The target is an ArsR/SmtB family transcription factor from Neorhizobium galegae, or possibly one domain of it: MTREFTFNAEKALARLELMSHPARYQVLEMVSGRELDVKTLVAAVGLKQSALSQHLKKLRDAGLVETRRDRQTIFYSCRDEAVGKILKTLSSLRSLRRIRS

The starting design is an 80-residue minibinder: SNEDIWSALEEAYRRDRDGFEKLIEEAEKKLEELAEAAEKKGKSKKEIEKIIIQLFVNALRGLKNFLMREFGLVDEDDIQ

The predicted pose of the binder on its target:
């Protein structure tokens, strides 16, 4: 039975810490599997743009979000499979479906 | 590229299935309590979503602590 690990536990913990903030969690949930511009994220999260930009930088520097530029607009997205799986697991909890239905 | 989170979760689950499942059960219990409170008090959808986000953030913090324990890692700010 092979016990080779292809992961870095300290890196995994750092990424979980970044997800463990209300503003950053909301951003990741919104852009998991889709692209949204900064204006849309600011309106949804309810922070000042400067405060949200600091969170976006932390996510981008850690590789949790990507950017794509289209003229003067910057779009954010998250294509990280682990993040997507975690978010899908949380959204699938049975009690949550009753609350949101 | 970011297999690290999911690979760490799979290994921690293998090492301590009961501990991992307890974390999920705790999240379900808190969501059930929120569902009951929302029915009684008629909280707005916006307020409910803020509470859900906070519950998930707390669950992720619990998951982080679980991984720290399972892999023997200690935050520099933690007391041993």
């Amino acid at each position: 039975m092979t016990r080779e690990f292809t992961f870095n536990a300290e890196k995994a913990l750092a990424r979980l810490e970044l997800m463990s903030h209300p503003a950053r969690y909301q951003v990741l949930e919104m852009v998991s599997g889709r692209e949204l511009d900064v204006k849309t994220l600011v309106a949804a999260v309810g922070l000042k743009q400067s405060a949200l930009s600091q969170h976006l930088k932390k996510l981008r520097d850690a590789g949790l979000v990507e950017t794509r530029r289209d003229r003067q607009t910057i779009f954010y997205s998250c294509r990280d499979e682990a993040v997507g799986k975690i978010l899908k697991t949380l959204s699938s909890l049975r009690s949550l479906r009753r609350i949101r239905s | 590229s970011n297999e690290d989170i999911w690979s760490a979760l799979e290994e921690a689950y293998r090492r301590d299935r009961d501990g991992f499942e307890k974390l999920i059960e705790e999240a379900e219990k808190k969501l059930e309590e929120l569902a009951e409170a929302a029915e009684k008090k008629g909280k707005s959808k916006k307020e409910i979503e803020k509470i859900i986000i906070q519950l998930f953030v707390n669950a992720l913090r619990g998951l982080k602590n679980f991984l720290m324990r399972e892999f023997g890692l200690v935050d520099e700010d933690d007391i041993q």

The site is largely helical, combining nonpolar residues such as Leu13, Leu16, Tyr25, Ile86 and Leu96 with an arginine-rich C-terminal stretch. The binder's first helix lies by target Phe7 and Ile86, its second follows Leu93 to Ile99, and its third runs across Leu13 to Gln26. All structures and outcomes here are computed predictions, not laboratory measurements. Mutated residues belong to the binder, and their contact partners to the target. The starting design serves as the current lead until another improves on it.

The first design is Ile5Ala + Ala8Leu + Glu49Lys. Ile5 nestles among Ala12, Arg15, Leu16, Ala82 and Ile86, Ala8 touches Phe7, and Glu49 forms a salt bridge with Arg100. Predicted affinity falls. Ala5 reaches only Ala12, Leu8 meets Phe5 and Ala9, and Lys49 loses the bridge. Both the reduced nonpolar contact and the reversed charge could contribute.

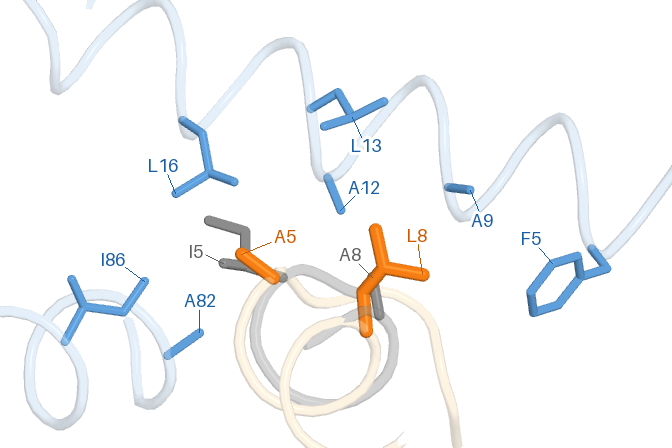
Ile5Ala + Ala8Leu near target Ala12, Leu16 and Ile86, with old side chains gray, new ones orange and target residues blue. Dashes in these pictures mark polar contacts in a single prediction; a bond that most other predictions lack is treated as absent in the text.

Glu28Asn + Glu49Thr changes two acidic residues. Besides the Glu49 bridge, this involves Glu28 in helix 2, which rests against Leu93 and Arg94 and hydrogen-bonds to Ser95 and the backbone of Arg94 and Ser95. The result is a poorer predicted binder. Asn28 keeps contact with Arg94 and a hydrogen bond from its own backbone to Ser95, while Thr49 has no lasting partner. Shorter, neutral side chains probably suit this basic region less well.

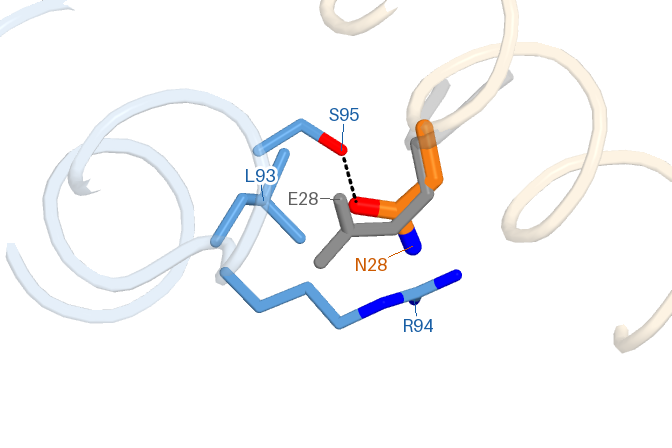
Glu28Asn beside target Leu93, Arg94 and Ser95.

Glu28Phe + Phe71Leu alters the same hydrogen-bonding position and a helix 3 ring that lies against Phe7 and Ala9. The pair is computed to be unfavorable. Leu71 contacts Phe5 and Phe7, and Phe28 meets Leu93, Leu96 and Arg97. The ring cannot accept the glutamate's hydrogen bonds, a plausible cost, and binder Glu49 also loses its bridge.

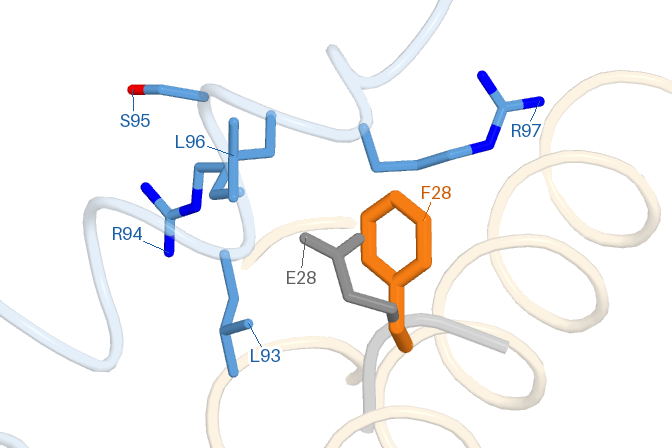
Glu28Phe with target Leu93 through Arg97.

Glu28Lys + Ile52Leu reverses the charge facing Arg94 and Ser95 and reshapes a helix 3 side chain touching Leu96. Predicted affinity falls sharply, and the complex cannot be modelled reliably. Repulsion from the nearby arginines is conceivable, but there are no trustworthy contacts to test the idea.

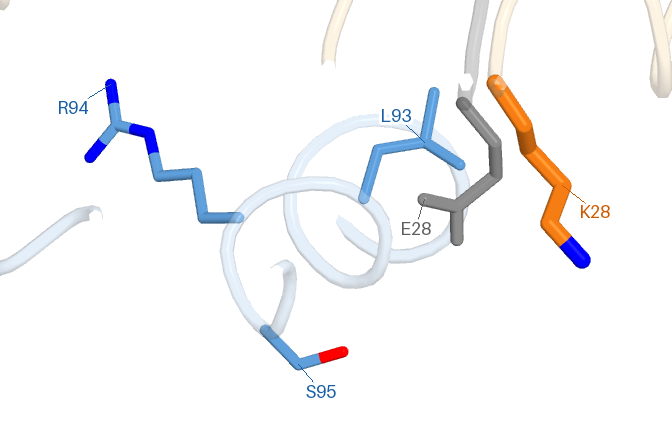
Glu28Lys with target Leu93, Arg94 and Ser95.

In Leu9Ile + Leu60Ala, the affected residues are Leu9 in helix 1, against Ile86, and Leu60 in helix 3, against Met19 and Tyr25. This is a much poorer predicted binder, with no dependable placement on the target. Alanine may leave a cavity, and β-branched isoleucine may fit badly, but their effects cannot be separated.

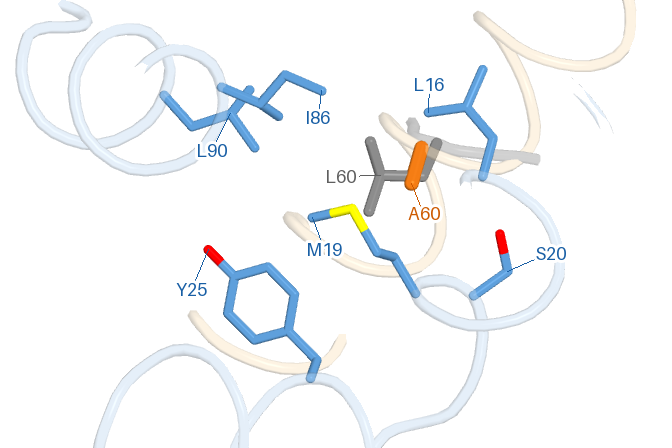
Leu60Ala among target Leu16, Met19, Tyr25 and Leu90.

Glu11Arg + Glu70Val replaces a helix 1 glutamate lying against Phe5 and Phe7 and a helix 3 glutamate with no persistent target contact. Predicted affinity rises, and this design becomes the current lead, so both mutations carry forward. Arg11 only grazes Phe5 and Val70 still has no partner, leaving the gain unexplained by contacts.

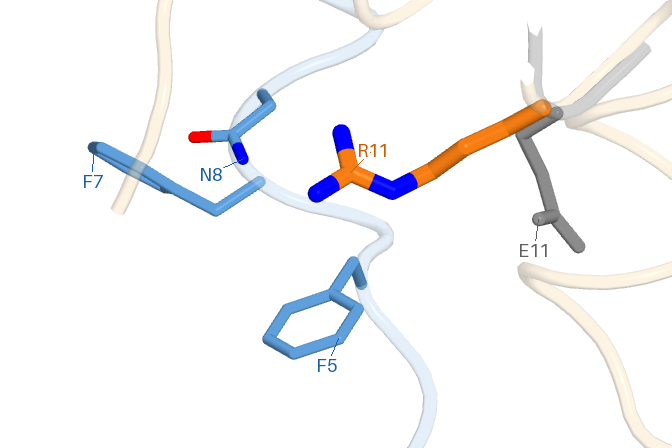
Glu11Arg near target Phe5, Phe7 and Asn8.

Phe56Asn + Val74Ile pairs a helix 3 residue surrounded by Tyr25, Leu90 and Leu96 with a loop residue that makes no lasting contact. The combination is computed to be unfavorable. Asn56 hydrogen-bonds to Tyr25 and still touches Leu90 but loses Leu96, and binder Glu28 gives up several hydrogen bonds. Ile74 remains unengaged. A small amide seems a poor substitute in these nonpolar surroundings.

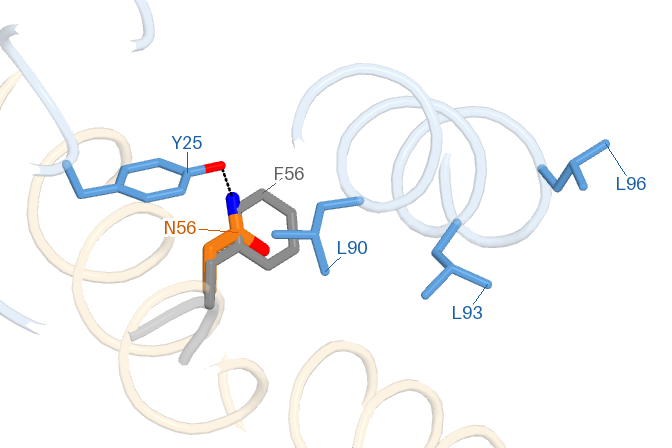
Phe56Asn among target Tyr25, Leu90, Leu93 and Leu96.

Glu28Tyr + Glu36Pro changes the partner of Arg94 and Ser95 along with a helix 2 residue that brushes Arg98. Predicted affinity drops. The binder shifts on the target, Tyr28 contacts Arg97 instead, and binder Glu49 trades Arg100 for Arg94. Lost hydrogen bonds may be responsible, as may proline's tendency to distort a helix.

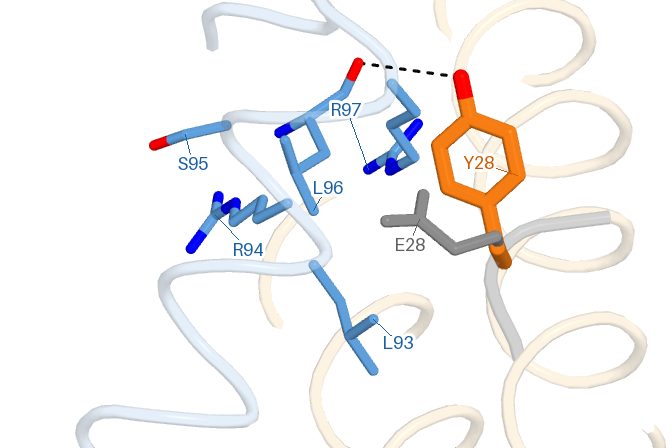
Glu28Tyr alongside target Leu93 through Arg97.

Leu9Gln + Glu28Leu + Glu49Tyr acts on all three helices, at the contacts with Ile86, Ser95 and Arg100 respectively. The design is computed to be strongly unfavorable, and its binding arrangement is uncertain. It makes a nonpolar contact polar and removes two acids from beside the basic stretch, any of which might matter.

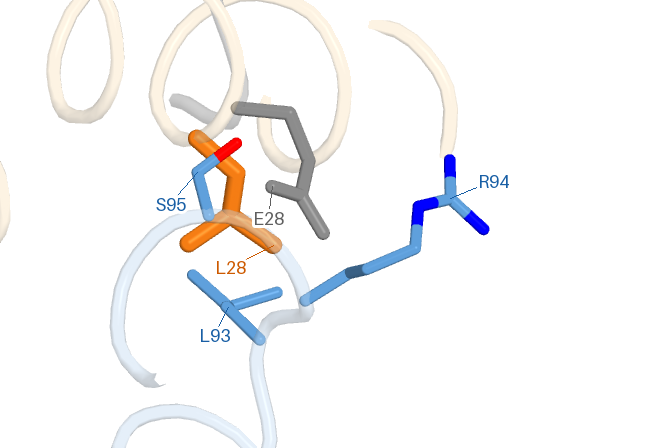
Glu28Leu, laid onto the earlier design's pose, with target Leu93, Arg94 and Ser95.

Glu3Arg + Phe56Leu changes an N-terminal loop residue in light contact with Asn8, Lys11 and Ala12, and the ring among Tyr25, Leu90 and Leu96. Predicted affinity is essentially unchanged, and the current lead stays. Arg3 has no regular partner, while Leu56 retains Tyr25 and Leu96. Comparison with asparagine suggests that position 56 needs nonpolar bulk more than aromaticity.

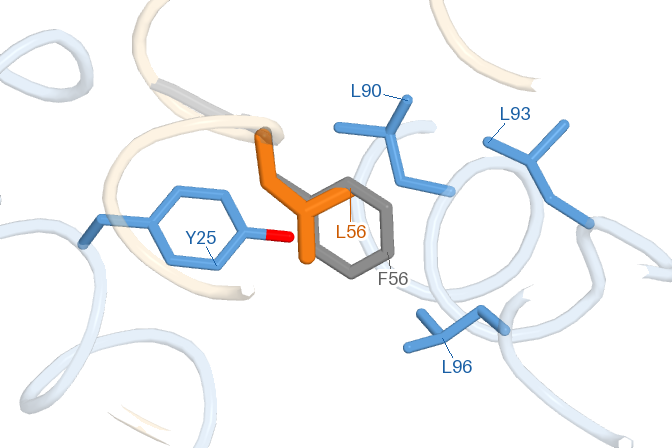
Phe56Leu among target Tyr25, Leu90, Leu93 and Leu96.

In Ile24Met + Phe71Asn, Ile24 of helix 2 only just reaches Leu93, and Phe71 now rests on Ala9. The pair is computed to be neutral and is not kept. Met24 skims Thr89, Leu90 and Leu93, and Asn71 preserves the Ala9 contact. Both positions appear peripheral and fairly tolerant.

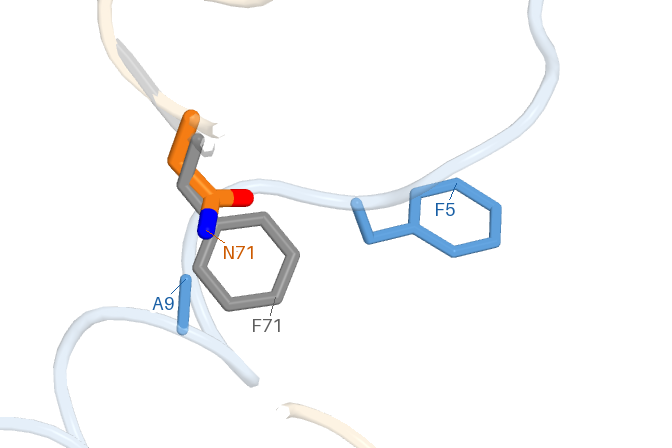
Phe71Asn near target Phe5 and Ala9.

Glu28Gln + Glu49Tyr + Lys64Tyr neutralizes the two acids facing the C-terminal stretch and a helix 3 lysine that lies against Leu16 and forms a salt bridge with Glu17. Predicted affinity falls steeply, and no reliable complex emerges. Losing complementary charges at both ends of the site is a possible cause, though even the conservative glutamine cannot be judged separately.

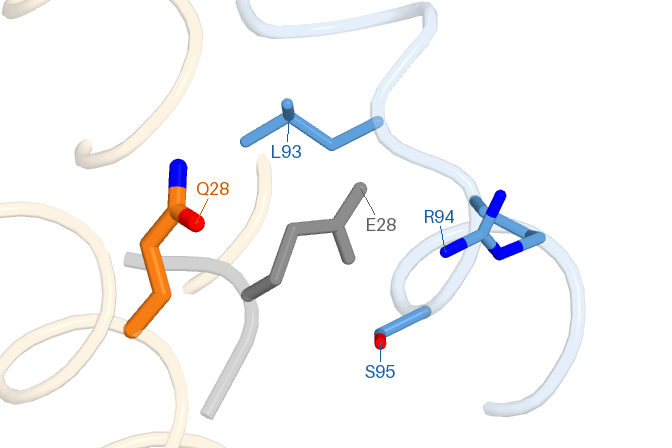
Glu28Gln, laid onto the earlier design's pose, with target Leu93, Arg94 and Ser95.

Glu3Asp + Leu9Asp shortens the loop residue near Asn8 and replaces the leucine against Ile86. The outcome is a far poorer predicted binder. Asp3 makes no steady contact, Asp9 forms a salt bridge with target Arg3, and binder Ile5 loses Arg15, Leu16 and Ile86. A charge at position 9 probably unsettles the nonpolar packing of helix 1, which the new bridge does not offset.

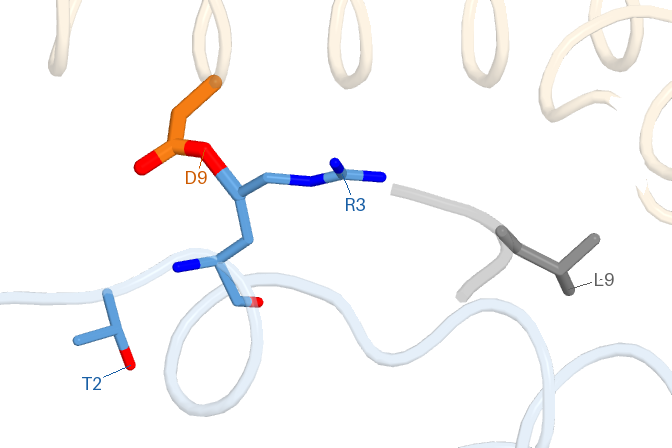
Leu9Asp near target Thr2 and Arg3, with the old binder laid onto the new pose.

Glu3Asp + Glu28Arg + Arg61Lys combines the same loop mutation with changes to the partner of Ser95 and to a helix 3 arginine hydrogen-bonded to the Ser20 backbone. The set is computed to be unfavorable. Lys61 touches Ser20 without that bond, Arg28 loses the glutamate's hydrogen bonds, and binder Leu31, Leu34 and Ala35 all lose Ile99. A positive charge at position 28 may disturb how helix 2 meets the basic stretch.

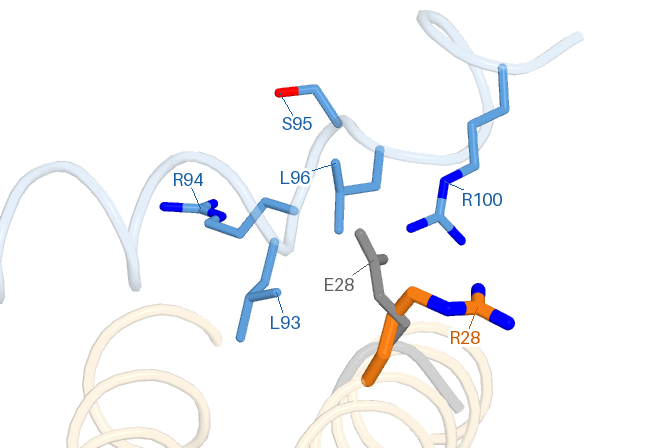
Glu28Arg near target Leu93 through Leu96 and Arg100.

Phe56Arg + Val57Thr + Asp75Pro changes the ring contacting Tyr25, Leu90 and Leu96, its neighbor against Ser20, His21, Pro22 and Tyr25, and a loop residue without a stable partner. Predicted affinity declines. Arg56 gains a salt bridge with Glu29 and hydrogen bonds to the backbone of Leu90 and Ser91, but loses Leu96, while Thr57 loses His21 and Pro22. As with Asn56, new polar bonds apparently fail to repay lost packing.

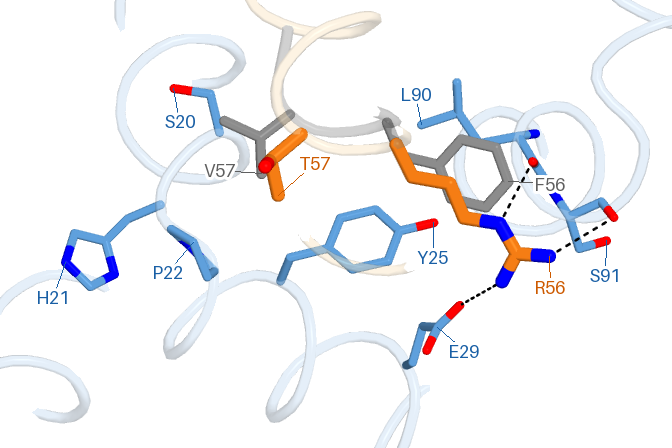
Phe56Arg + Val57Thr with target Ser20 through Pro22, Tyr25, Glu29, Leu90 and Ser91.

Leu9Tyr + Glu49Ala + Leu67Met involves the Ile86 contact, the Arg100 bridge and a helix 3 leucine against Leu13 and Leu16. The design is computed to be highly unfavorable. Met67 keeps both partners, but Ala49 has none, and Tyr9 exchanges Ile86 for a glancing contact with Thr89. Every replacement of Leu9 has accompanied a large predicted loss, suggesting a need for leucine's particular shape, although none is tested alone.

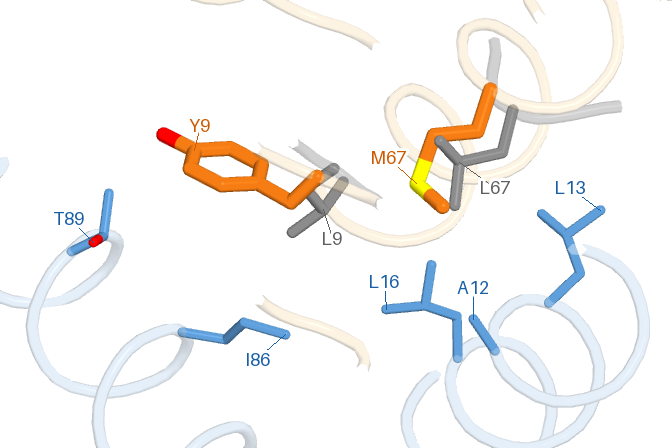
Leu67Met + Leu9Tyr with target Leu13, Leu16, Ile86 and Thr89.

Asn2Thr + Ile52Tyr + Arg61Leu changes a loop residue currently without a regular partner, the isoleucine against Leu96 and the arginine bonded to Ser20. This gives a poorer predicted binder. The pose moves, Tyr52 meets Arg94 instead of Leu96, and binder Glu28 loses several hydrogen bonds. Leu61 touches Ser20 but has no side-chain donor. The larger ring at position 52 may displace the target's C-terminal stretch.

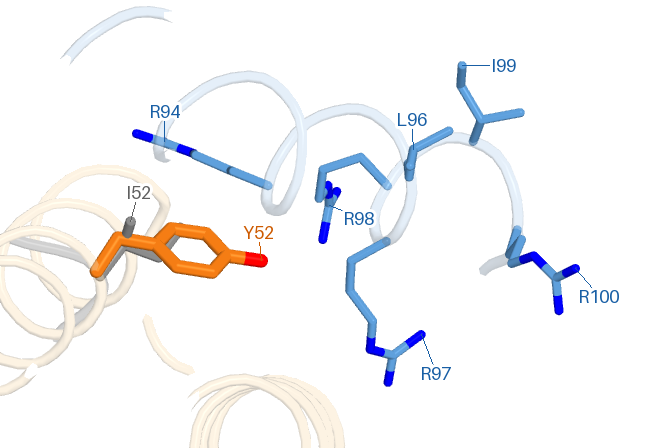
Ile52Tyr beside target Arg94 and Leu96 through Arg100.

Asn2Asp + Glu3Ile + Ala35Asp changes the unengaged Asn2, the lightly contacting Glu3 and a helix 2 alanine against Arg98 and Ile99. Predicted affinity rises, making this the current lead. Asp2 forms a salt bridge with Lys11, and Ile3 lies against Phe7 and Ala9 while its backbone hydrogen-bonds to that of Asn8. Asp35 keeps Ile99 and pairs with Arg98, which binder Glu39 releases. Each mutation plausibly complements its surroundings, but the credit cannot be divided.

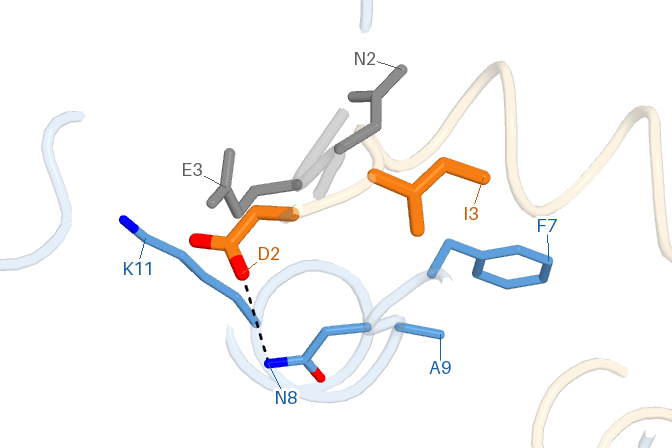
Glu3Ile + Asn2Asp with target Phe7, Asn8, Ala9 and Lys11.

This design, Asn2Asp + Glu3Ile + Glu11Arg + Ala35Asp + Glu70Val relative to the start, is the best predicted binder overall and has a confidently modelled interface: SDIDIWSALERAYRRDRDGFEKLIEEAEKKLEELDEAAEKKGKSKKEIEKIIIQLFVNALRGLKNFLMRVFGLVDEDDIQ

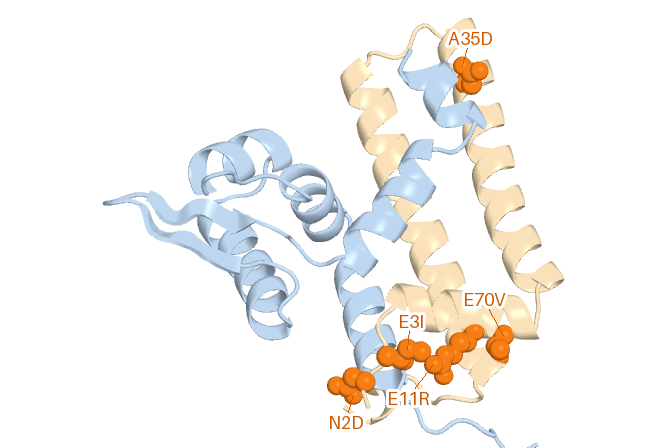
The final complex, with the target pale blue, the binder pale orange and side chains that differ from the start as orange spheres.

Because every design combines mutations, lessons about single positions remain inferences. The predictions favor a well-fitted nonpolar center. Binder Ile5, Trp6 and Leu9 cover target Ile86, and binder Leu31 and Ile52 meet Leu96. Binder Phe56, Val57 and Leu60 surround Tyr25, with leucine also acceptable at position 56. Position 71 appears more permissive.

Around this center, the predictions favor complementary polar groups: binder Glu28 bonded to Arg94 and Ser95, Asp35 facing Arg98, Glu49 facing Arg100, Lys64 paired with Glu17, and Arg61 donating to the Ser20 backbone. At the binder's N-terminus, they favor an acid by target Lys11 and a nonpolar residue by Phe7. They argue against replacing Glu28, Glu49 or Leu9, shrinking Ile5 or Leu60, enlarging Ile52, and placing polar side chains in the nonpolar center, even where these form new hydrogen bonds or salt bridges.